The starting design is an antibody Fv that sits on a mostly helical face of a Campylobacter DUF4065 domain protein. All structures and outcomes here come from modelling, and none from experiment.

Target: MKALDVAAYIVNLCIEKGNPVSNLQLQKIMYFMHLYYLRNHKLKLITDLPFEAWKFGPVIEQVYYKYSIYVANPIINKEKLDASAEQEIKSLGLDQVIINLSNYHFYELVNYSHKKGGAWDKTYQNGLGNHQIISDNLIEETALS

Starting design: VH: EVQLVQSGAEVKKPGESLKISCKGSGYTSDVDFIHWVRQAPGQRLEWMGSIFIYFGITAYNQKFKDRFVFSLDTSVSTAYLQISSLKAEDTAVYYCARGGFTTMEYWGQGTTVTVSS VL: DIQMTQSPSSVSASVGDRVTITCSASQGTGKTLNWYQQKPGKAPKLLIYHISNLESGVPSRFSGSGSGTDFTLTISSLQPEDFATYYCQYSYSGVLTFGGGTKLEIK

Structure prediction before any mutation:
């Protein structure tokens, strides 16, 4: 699936449930959805754009810049999302996971993504790997083992 | 290898409570789910709900949102199912299972619970 | 609410027979259906995940197919160890639902 479609779905769902998310919460929710999908399906959820190791955890750069106008504020405007893409993402059955993660404080989501020996940690290397692509192999190790 | 070992069989009277343990060993993914599944005698398998291991977030089948409590103690790699105010219809084998959010890859041996007067 | 209809409820067959078991969901996209085998007094064992993917260690005589809301488990040549109860399990909107089971008995 496309990263921007997954992002739009999360944004819209969280607005509908009365708990709109910030840009960095969105990035973490996308990362955990990608891990949960990979664990469950043995396949990548997001296939068109990579996650990068940023100071505050995994980030998809193009998604981050799309929502940068909100700065740290909640994303309150719904996105247009193609009906077939919306149905495909809805059919994954991850809505409750998204809603639950949206209730976490940002620093809690960041702490999980910073797990020692995890994909982010091995890439970020205390700043030496800042903005480097987190490899598919490292993400697969986190999700499948 | 991944193993799930459940606590032993329980014989209880109506109105009592019990707590089933499910101890995991062998390393699994950080994004694993623990599912609780019930099977009454001669009946189908019935999903009771799940717990997201790392976040400790519970999701209950609406049928089981009362009297049934899932919990997790990560310090001893153990999930728990607590059942309060036991009824005769709670007589069943209770399984824990570990996997993804829709898959149940590793199963405990089951805990037989008998509730009778 | 998803209703899962599994049929037949029981089937008698001989070693070497081809056996087909079906599951129908009342709604959904049809991608999150799993099959489990359960022998008497034992925990279920995952056979097939997400319609047609064979779990590691499961013999190739087991196969799954289906689309939409209708799904099939096939055992191409029944072996003595295959006499068990088989369950389908569907997932829709975060709710997991098992079928009623199919008891496969020796003829």
């Amino acid at each position: 699936m496309k990263a921007l479609d997954v992002a739009a779905y999360i944004v819209n769902l969280c607005i509908e449930k009365g708990n709109p998310v910030s840009n960095l919460q969105l990035q973490k929710i996308m990362y955990f959805m990608h891990l949960y999908y990979l664990r469950n399906h043995k396949l990548k959820l997001i296939t068109d754009l990579p996650f990068e190791a940023w100071k505050f955890g995994p980030v998809i750069e193009q998604v981050y810049y799309k929502y940068s106008i909100y700065v740290a504020n909640p994303i309150i405007n719904k996105e247009k999302l193609d009906a077939s893409a919306e149905q495909e993402i809805k059919s994954l059955g991850l809505d409750q996971v998204i809603i639950n993660l949206s209730n976490y404080h940002f620093y809690e989501l960041v702490n999980y993504s910073h797990k020692k020996g995890g994909a982010w940690d091995k890439t970020y290397q205390n700043g030496l790997g800042n903005h480097q692509i987190i490899s598919d192999n490292l993400i697969e190790e986190t999700a499948l083992s | 290898e991944v193993q799930l070992v459940q606590s032993g069989a329980e014989v209880k009277k109506p109105g009592e409570s019990l707590k089933i343990s499910c101890k995991g060993s062998g390393y699994t993914s950080d994004v694993d789910f623990i599912h609780w599944v019930r099977q009454a005698p001669g009946q189908r398998l019935e999903w009771m709900g799940s717990i997201f291991i790392y976040f400790g977030i519970t999701a209950y089948n609406q049928k089981f949102k009362d009297r049934f409590v899932f919990s997790l103690d990560t310090s001893v790699s153990t999930a728990y199912l607590q059942i309060s105010s036991l009824k005769a219809e709670d007589t069943a084998v209770y399984y824990c299972a570990r996997g993804g959010f829709t898959t149940m890859e590793y199963w405990g041996q089951g805990t037989t619970v008998t509730v009778s007067s | 609410d998803i209703q899962m209809t599994q049929s037949p409820s029981s089937v008698s067959a001989s070693v070497g027979d081809r056996v087909t078991i079906t599951c129908s969901a009342s709604q959904g996209t049809g991608k999150t259906l799993n099959w489990y085998q359960q022998k008497p007094g034992k925990a279920p064992k995952l056979l097939i995940y997400h319609i047609s993917n064979l779990e590691s260690g499961v013999p190739s005589r087991f196969s799954g197919s289906g689309s939409g809301t209708d799904f099939t488990l096939t055992i191409s040549s029944l072996q003595p160890e295959d006499f068990a109860t088989y369950y389908c399990q569907y997932s829709y909107s975060g709710v997991l639902t098992f079928g009623g089971g199919t008891k496969l008995e020796i003829k």

Numbering is sequential along each chain. Binder residues are marked VH or VL, and unmarked residues belong to the target.

VH makes most of the interface. Its CDR-H1 lies against L35 and Y36, with salt bridges to R39 and K115. CDR-H2 covers V97, L101, Y104 and Y112, while CDR-H3 hydrogen-bonds to N40. VL adds contacts from N40 to K42. Each variant is built on and compared with the template, the best design so far.

## Variant 1

With VH V31F + VL T29N+N53R installed, the binder is predicted to be far inferior. VH V31 rests on L35, Y36, R39 and A143 in the template, where VL T29 grazes S91 and VL N53 has no steady partner. The variant has no reliable pose to explain the loss, and the starting design remains the template.

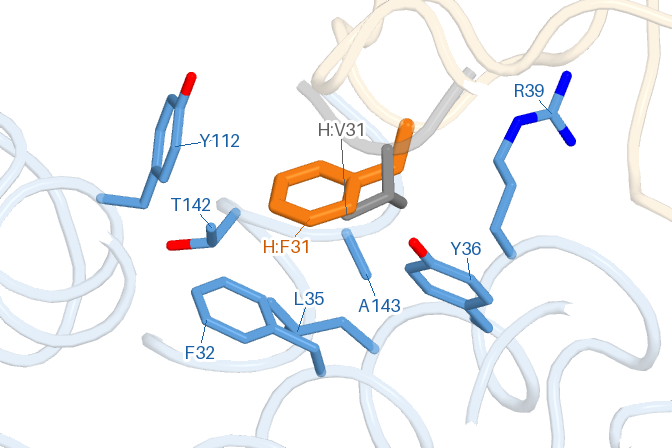
VH V31F near L35, Y36 and R39, with the old side chain gray, the new one orange and target residues blue. Throughout, dashed lines are the polar contacts of just the one model drawn; some don't hold up in repeat predictions, and the text doesn't count them.

## Variant 2

Against the template, VH V31F+F52E + VL T29N is predicted to bind far better. In CDR-H1, VH F31 keeps L35, Y36 and R39, gives up A143 and reaches F32 and Y112, as suits a large ring among aromatic neighbours. In CDR-H2, VH E52 trades packing on V97 for packing and a hydrogen bond with Y36. VL N29 still only brushes S91.

Nearby, VH I57 picks up Q96 and V97, while VH F55 loses F32 and L109. The other two swaps also appear in variant 1, which points to VH F52E, though VL N53R is absent here too. This becomes the template.

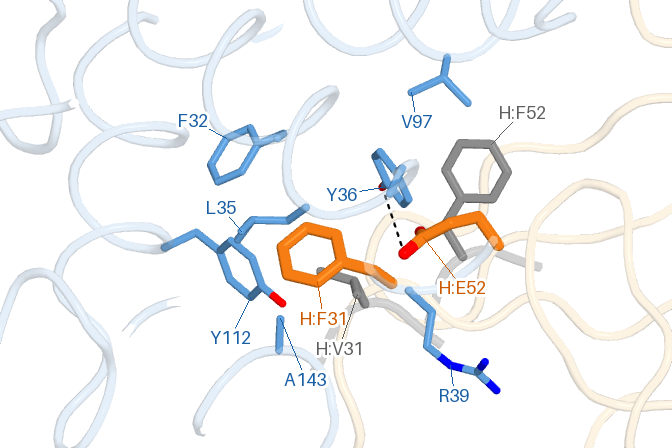
VH V31F+F52E among F32, L35, Y36, V97 and Y112.

## Variant 3

VH Y54F+F55D+G100I sharply lowers predicted affinity, and the model cannot place the variant with confidence. The template's VH Y54 leans on Y112, VH F55 on L101, Y104 and Y112, and VH G100 lies just beside R39 and N40. Aspartate probably suits that hydrophobic patch poorly, and isoleucine may crowd CDR-H3.

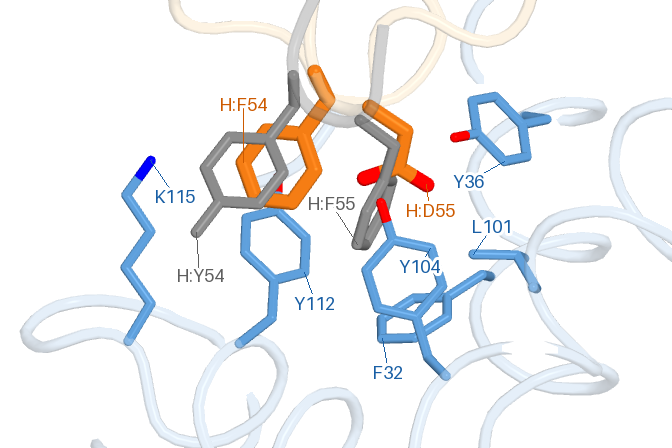
VH Y54F+F55D near L101, Y104 and Y112, overlaid on the template's pose.

## Variant 4

With VH S29I+F101V, the model expects an inferior binder. VH I29 is as peripheral as the serine, skimming R39, A143 and S145. In CDR-H3, VH V101 keeps L94 and the backbone hydrogen bond to N40, but loses the ring's contacts with Y36 and H41. Valine seems too small to span this site.

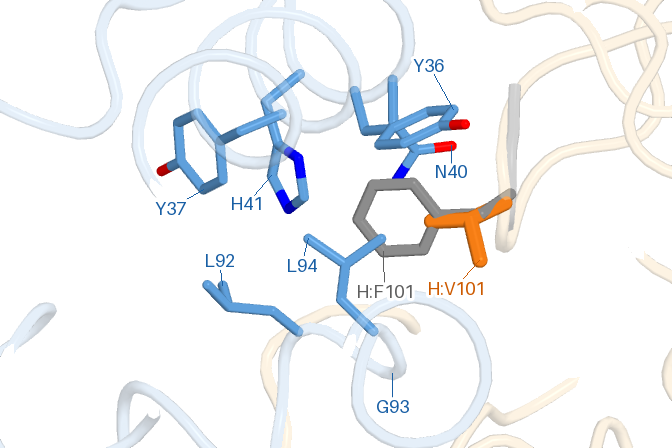
VH F101V beside Y36, N40, H41 and L94.

## Variant 5

The VH I57Y + VL Y92E+S93L variant is judged far worse in predicted binding. The template has VH I57 against Q96, V97, N100 and L101. In CDR-L3, VL Y92 hydrogen-bonds to Q87, and VL S93 pairs backbones with S91. Larger side chains could disturb either region, but no dependable pose shows how.

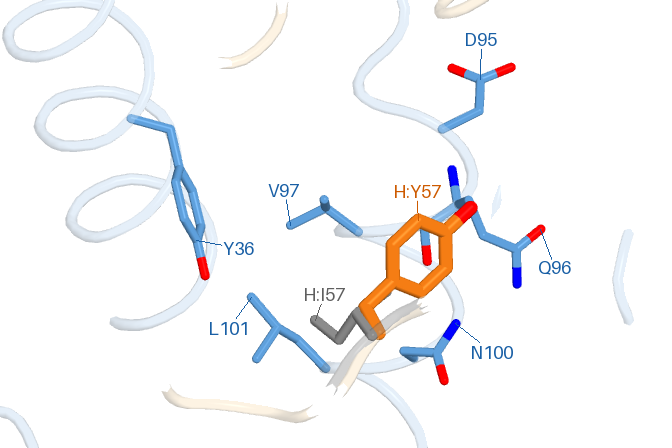
VH I57Y near Q96, V97 and N100, overlaid on the template's pose.

## Variant 6

VH G99Q + VL S93E cuts expected affinity steeply and leaves the pose uncertain. VH G99 only grazes R39, and VL S93 binds S91 through its backbone. Neither offers a side-chain contact to lose, so added bulk or altered loop shape may be the cause.

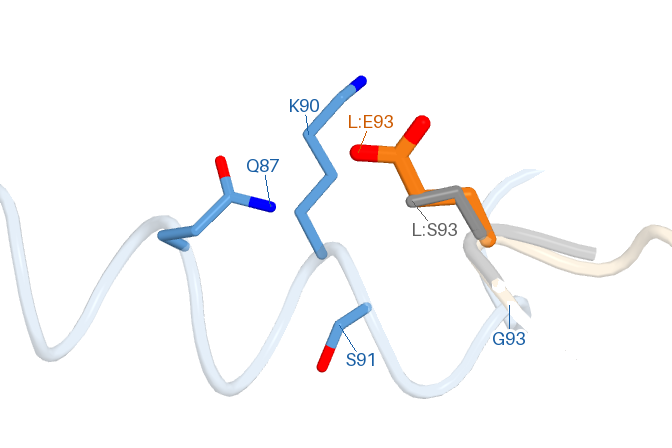
VL S93E near K90 and S91, overlaid on the template's pose.

## Variant 7

Carrying VH F55S+F101N + VL H50T, the binder is predicted to be much weaker, with no settled pose. Small polar residues replace rings that cover L101, Y104 and Y112 (VH F55), Y36 and L94 (VH F101), and N40 and H41 (VL H50). Lost packing is the likely cost.

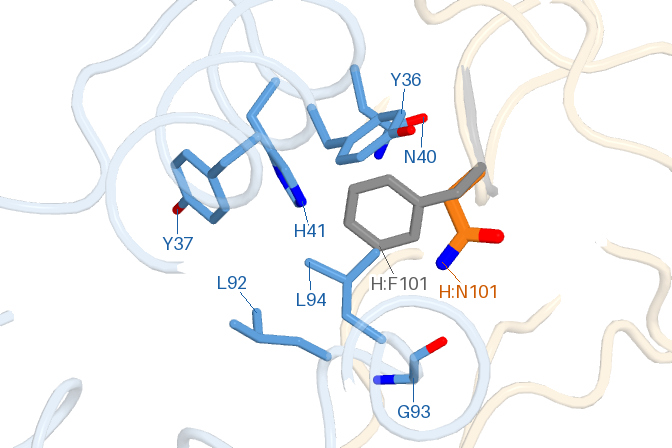
VH F101N near Y36, H41 and L94, overlaid on the template's pose.

## Variant 8

Compared with the template, VH I57P+F101G has far worse computed binding and no trustworthy placement. Glycine removes the ring lying between Y36, H41 and L94, while proline may distort CDR-H2 where it meets V97.

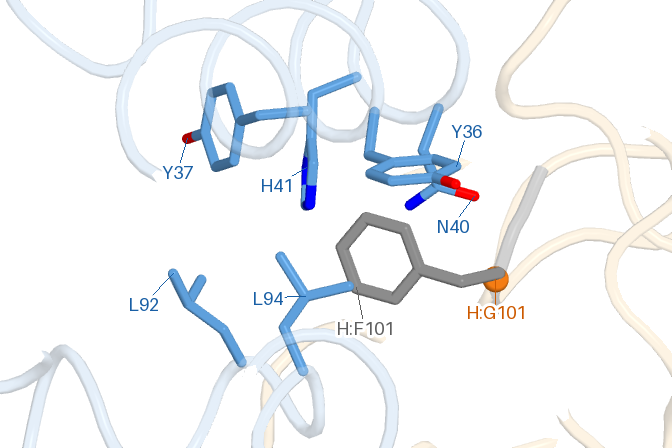
VH F101G near Y36, H41 and L94, overlaid on the template's pose.

## Variant 9

VH T103G + VL G94R greatly reduces predicted affinity, and the pose is unresolved. Glycine lacks the hydroxyl that VH T103 offers N40. VL G94 lies just off G93, where an arginine may find no room.

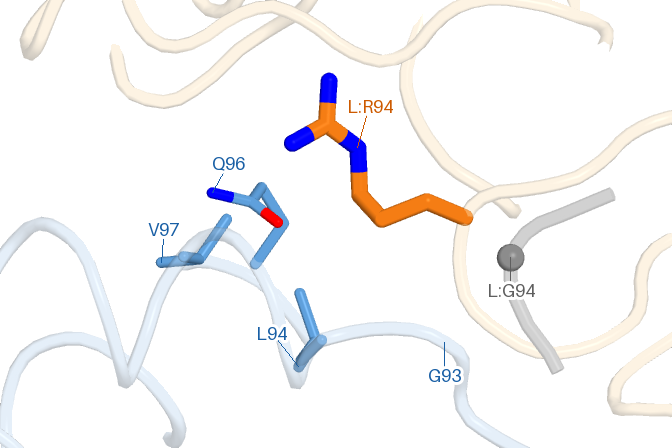
VL G94R near G93, L94 and Q96, overlaid on the template's pose.

## Variant 10

With VH D30T+F31V+E52I in place, the modelled binder is far inferior. VH T30 loses the salt bridge to K115 and the hydrogen bond to Y112. VH V31 no longer reaches F32 or Y112, and VH I52 touches V97 instead of hydrogen-bonding to Y36. This supports having acids and a ring here, without separating their contributions.

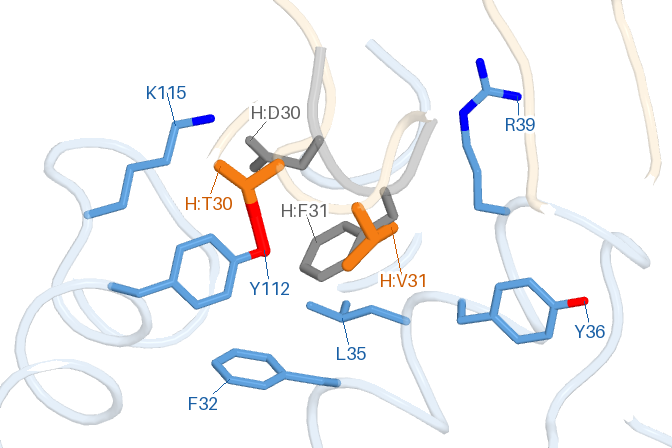
VH D30T+F31V beside F32, Y36, Y112 and K115.

## Variant 11

The VH D30V+F55R + VL K31R variant is predicted to bind far worse and cannot be placed reliably. Valine cannot keep the salt bridge from VH D30 to K115, and arginine brings charge to the patch under VH F55. VL K31R preserves the charge that pairs with E88, making it the least likely cause.

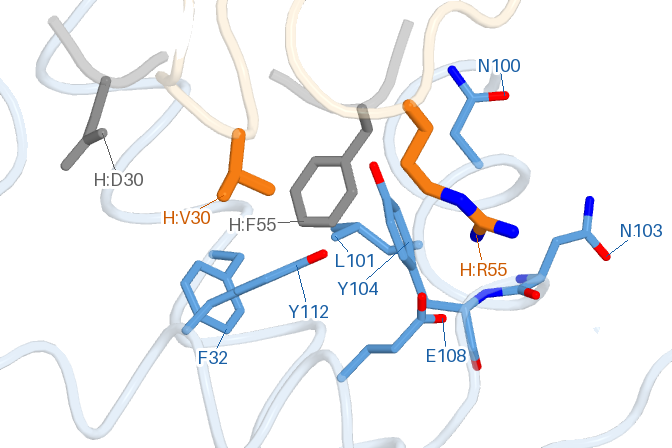
VH D30V+F55R, with L101, Y104 and Y112 drawn.

## Variant 12

VH F31Y+F55I brings a large drop in computed affinity and no clear pose, though both swaps look mild. The added hydroxyl may not fit among F32, L35 and Y36, or isoleucine may be a poor substitute for a flat ring against Y104 and Y112.

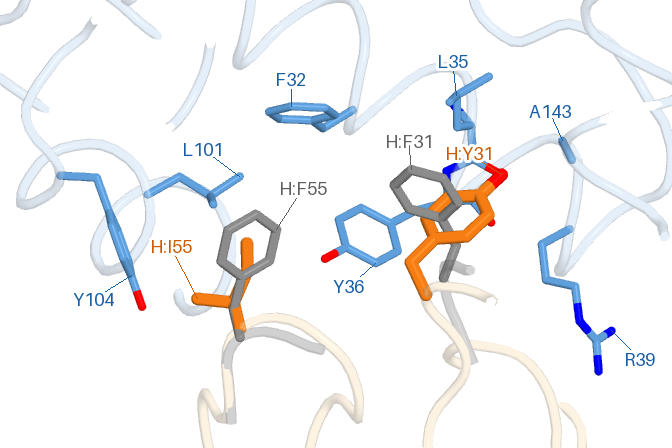
VH F31Y+F55I near L35, Y36 and Y104, overlaid on the template's pose.

## Variant 13

With VH G100K + VL Y92H, the prediction is a much poorer binder. Where glycine made only slight contact, VH K100 presses a positive charge against R39, and the salt bridge from VH E105 to R39 disappears. Repulsion is a plausible cause. VL H92 also gives up the tyrosine's contacts with Q87 and S91.

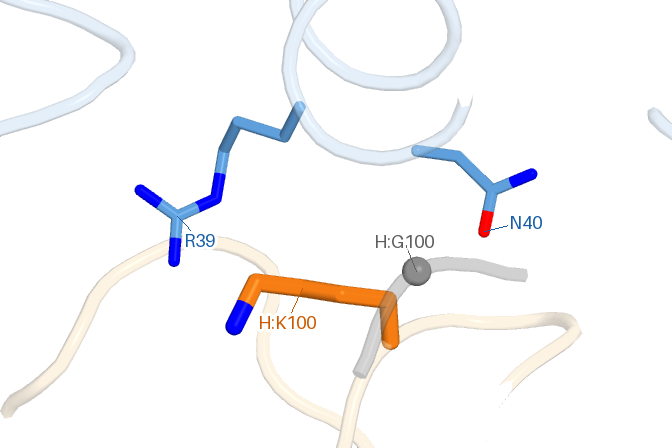
VH G100K beside R39 and N40.

## Variant 14

Set against the template, VH G100S+F101T is judged far worse in modelled binding, with its position left in doubt. Serine adds a side chain next to R39 and N40, and threonine probably cannot stretch from Y36 to L94 as the ring does.

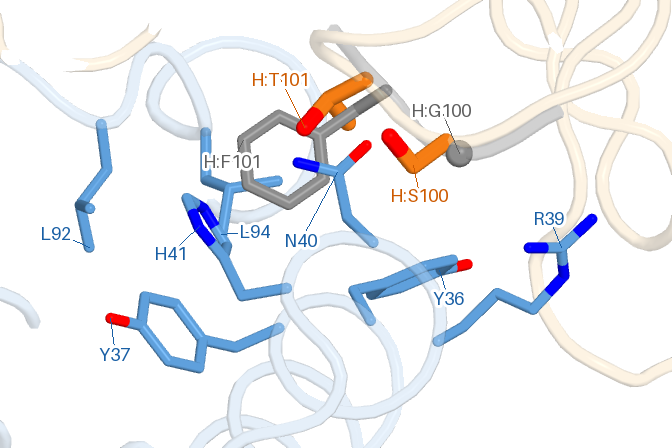
VH G100S+F101T near Y36, R39 and N40, overlaid on the template's pose.

## Variant 15

VH Y54F+G100N + VL E55D lowers expected affinity severely, and no firm pose emerges. VH F54 retains a ring for Y112, and VL E55 has no steady target contact to lose. Suspicion falls on VH G100N: bulk or loop shape could explain the losses with hydrophobic, charged and polar residues alike, although none is tested alone.

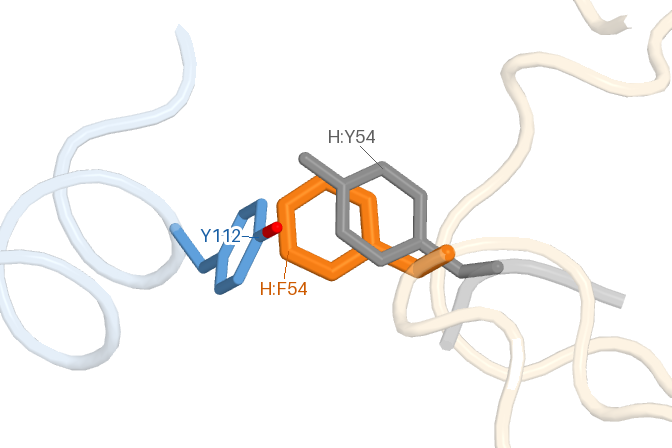
VH Y54F next to Y112.

## Variant 16

With VL N53R+Y92D installed, the binder is predicted to be superior. In CDR-L2, where asparagine had no steady partner, the longer VL R53 hydrogen-bonds to the H41 backbone and lies against L43. VL D92 loses the hydrogen bond to Q87 and only grazes S91. The contacts favor arginine as the source of the gain, though its showing in variant 1 suggests that context matters. This becomes the template.

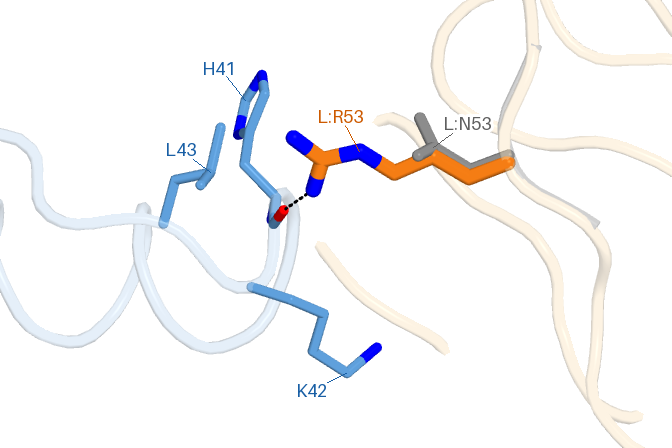
VL N53R beside H41, K42 and L43.

## Variant 17

The VH F31K + VL Y49Q+R53N variant is far worse in predicted binding and has no convincing pose. Lysine replaces a ring with a positive charge near R39. The framework ring of VL Y49, which rests on K42, goes too, as does the arginine that reaches H41 and L43.

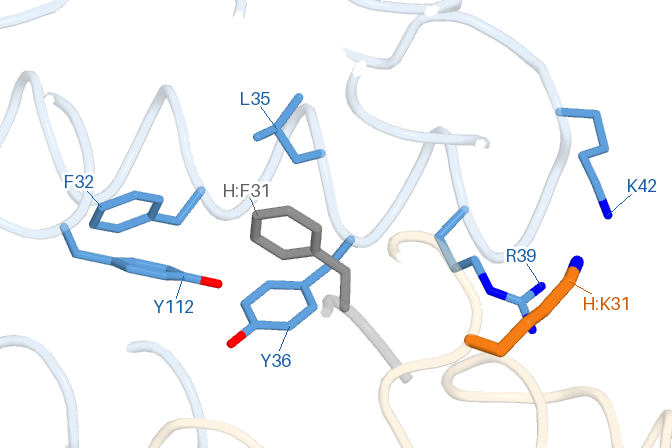
VH F31K near L35, Y36 and R39, overlaid on the template's pose.

## What the predictions favor

The best design is variant 16, carrying VH V31F+F52E + VL T29N+N53R+Y92D. It has a confidently modelled interface and is predicted to bind far better than the start.

Final design: VH: EVQLVQSGAEVKKPGESLKISCKGSGYTSDFDFIHWVRQAPGQRLEWMGSIEIYFGITAYNQKFKDRFVFSLDTSVSTAYLQISSLKAEDTAVYYCARGGFTTMEYWGQGTTVTVSS VL: DIQMTQSPSSVSASVGDRVTITCSASQGNGKTLNWYQQKPGKAPKLLIYHISRLESGVPSRFSGSGSGTDFTLTISSLQPEDFATYYCQYSDSGVLTFGGGTKLEIK

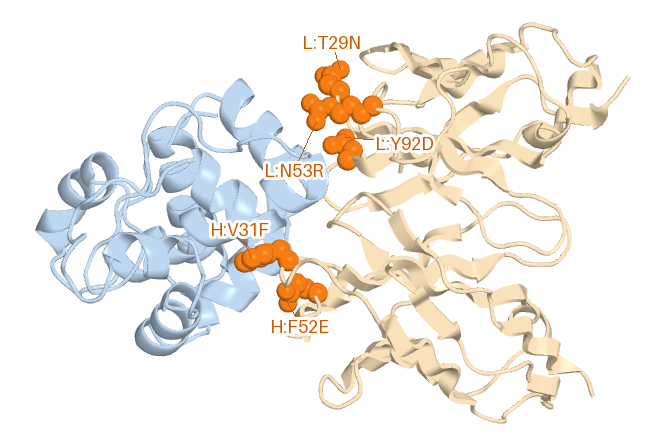
The final complex, with the target pale blue, the binder pale orange and side chains that differ from the start as orange spheres.

Since swaps always come in groups, these preferences are inferences. The predictions favor phenylalanine at VH 31 for L35, Y36 and Y112, at VH 55 for L101, Y104 and Y112, and at VH 101 for Y36, H41 and L94. Isoleucine at VH 57 covers V97.

Around this core, they favor acids: VH D30 for K115, VH D32 and VH E105 for R39, and VH E52 for a hydrogen bond to Y36. VH T102 and VH T103 hydrogen-bond to N40, while a long arginine at VL 53 reaches the H41 backbone.

They disfavor shrinking or charging the core rings, placing positive charge beside R39, and adding side chains at the glycines VH 99, VH 100 and VL 94.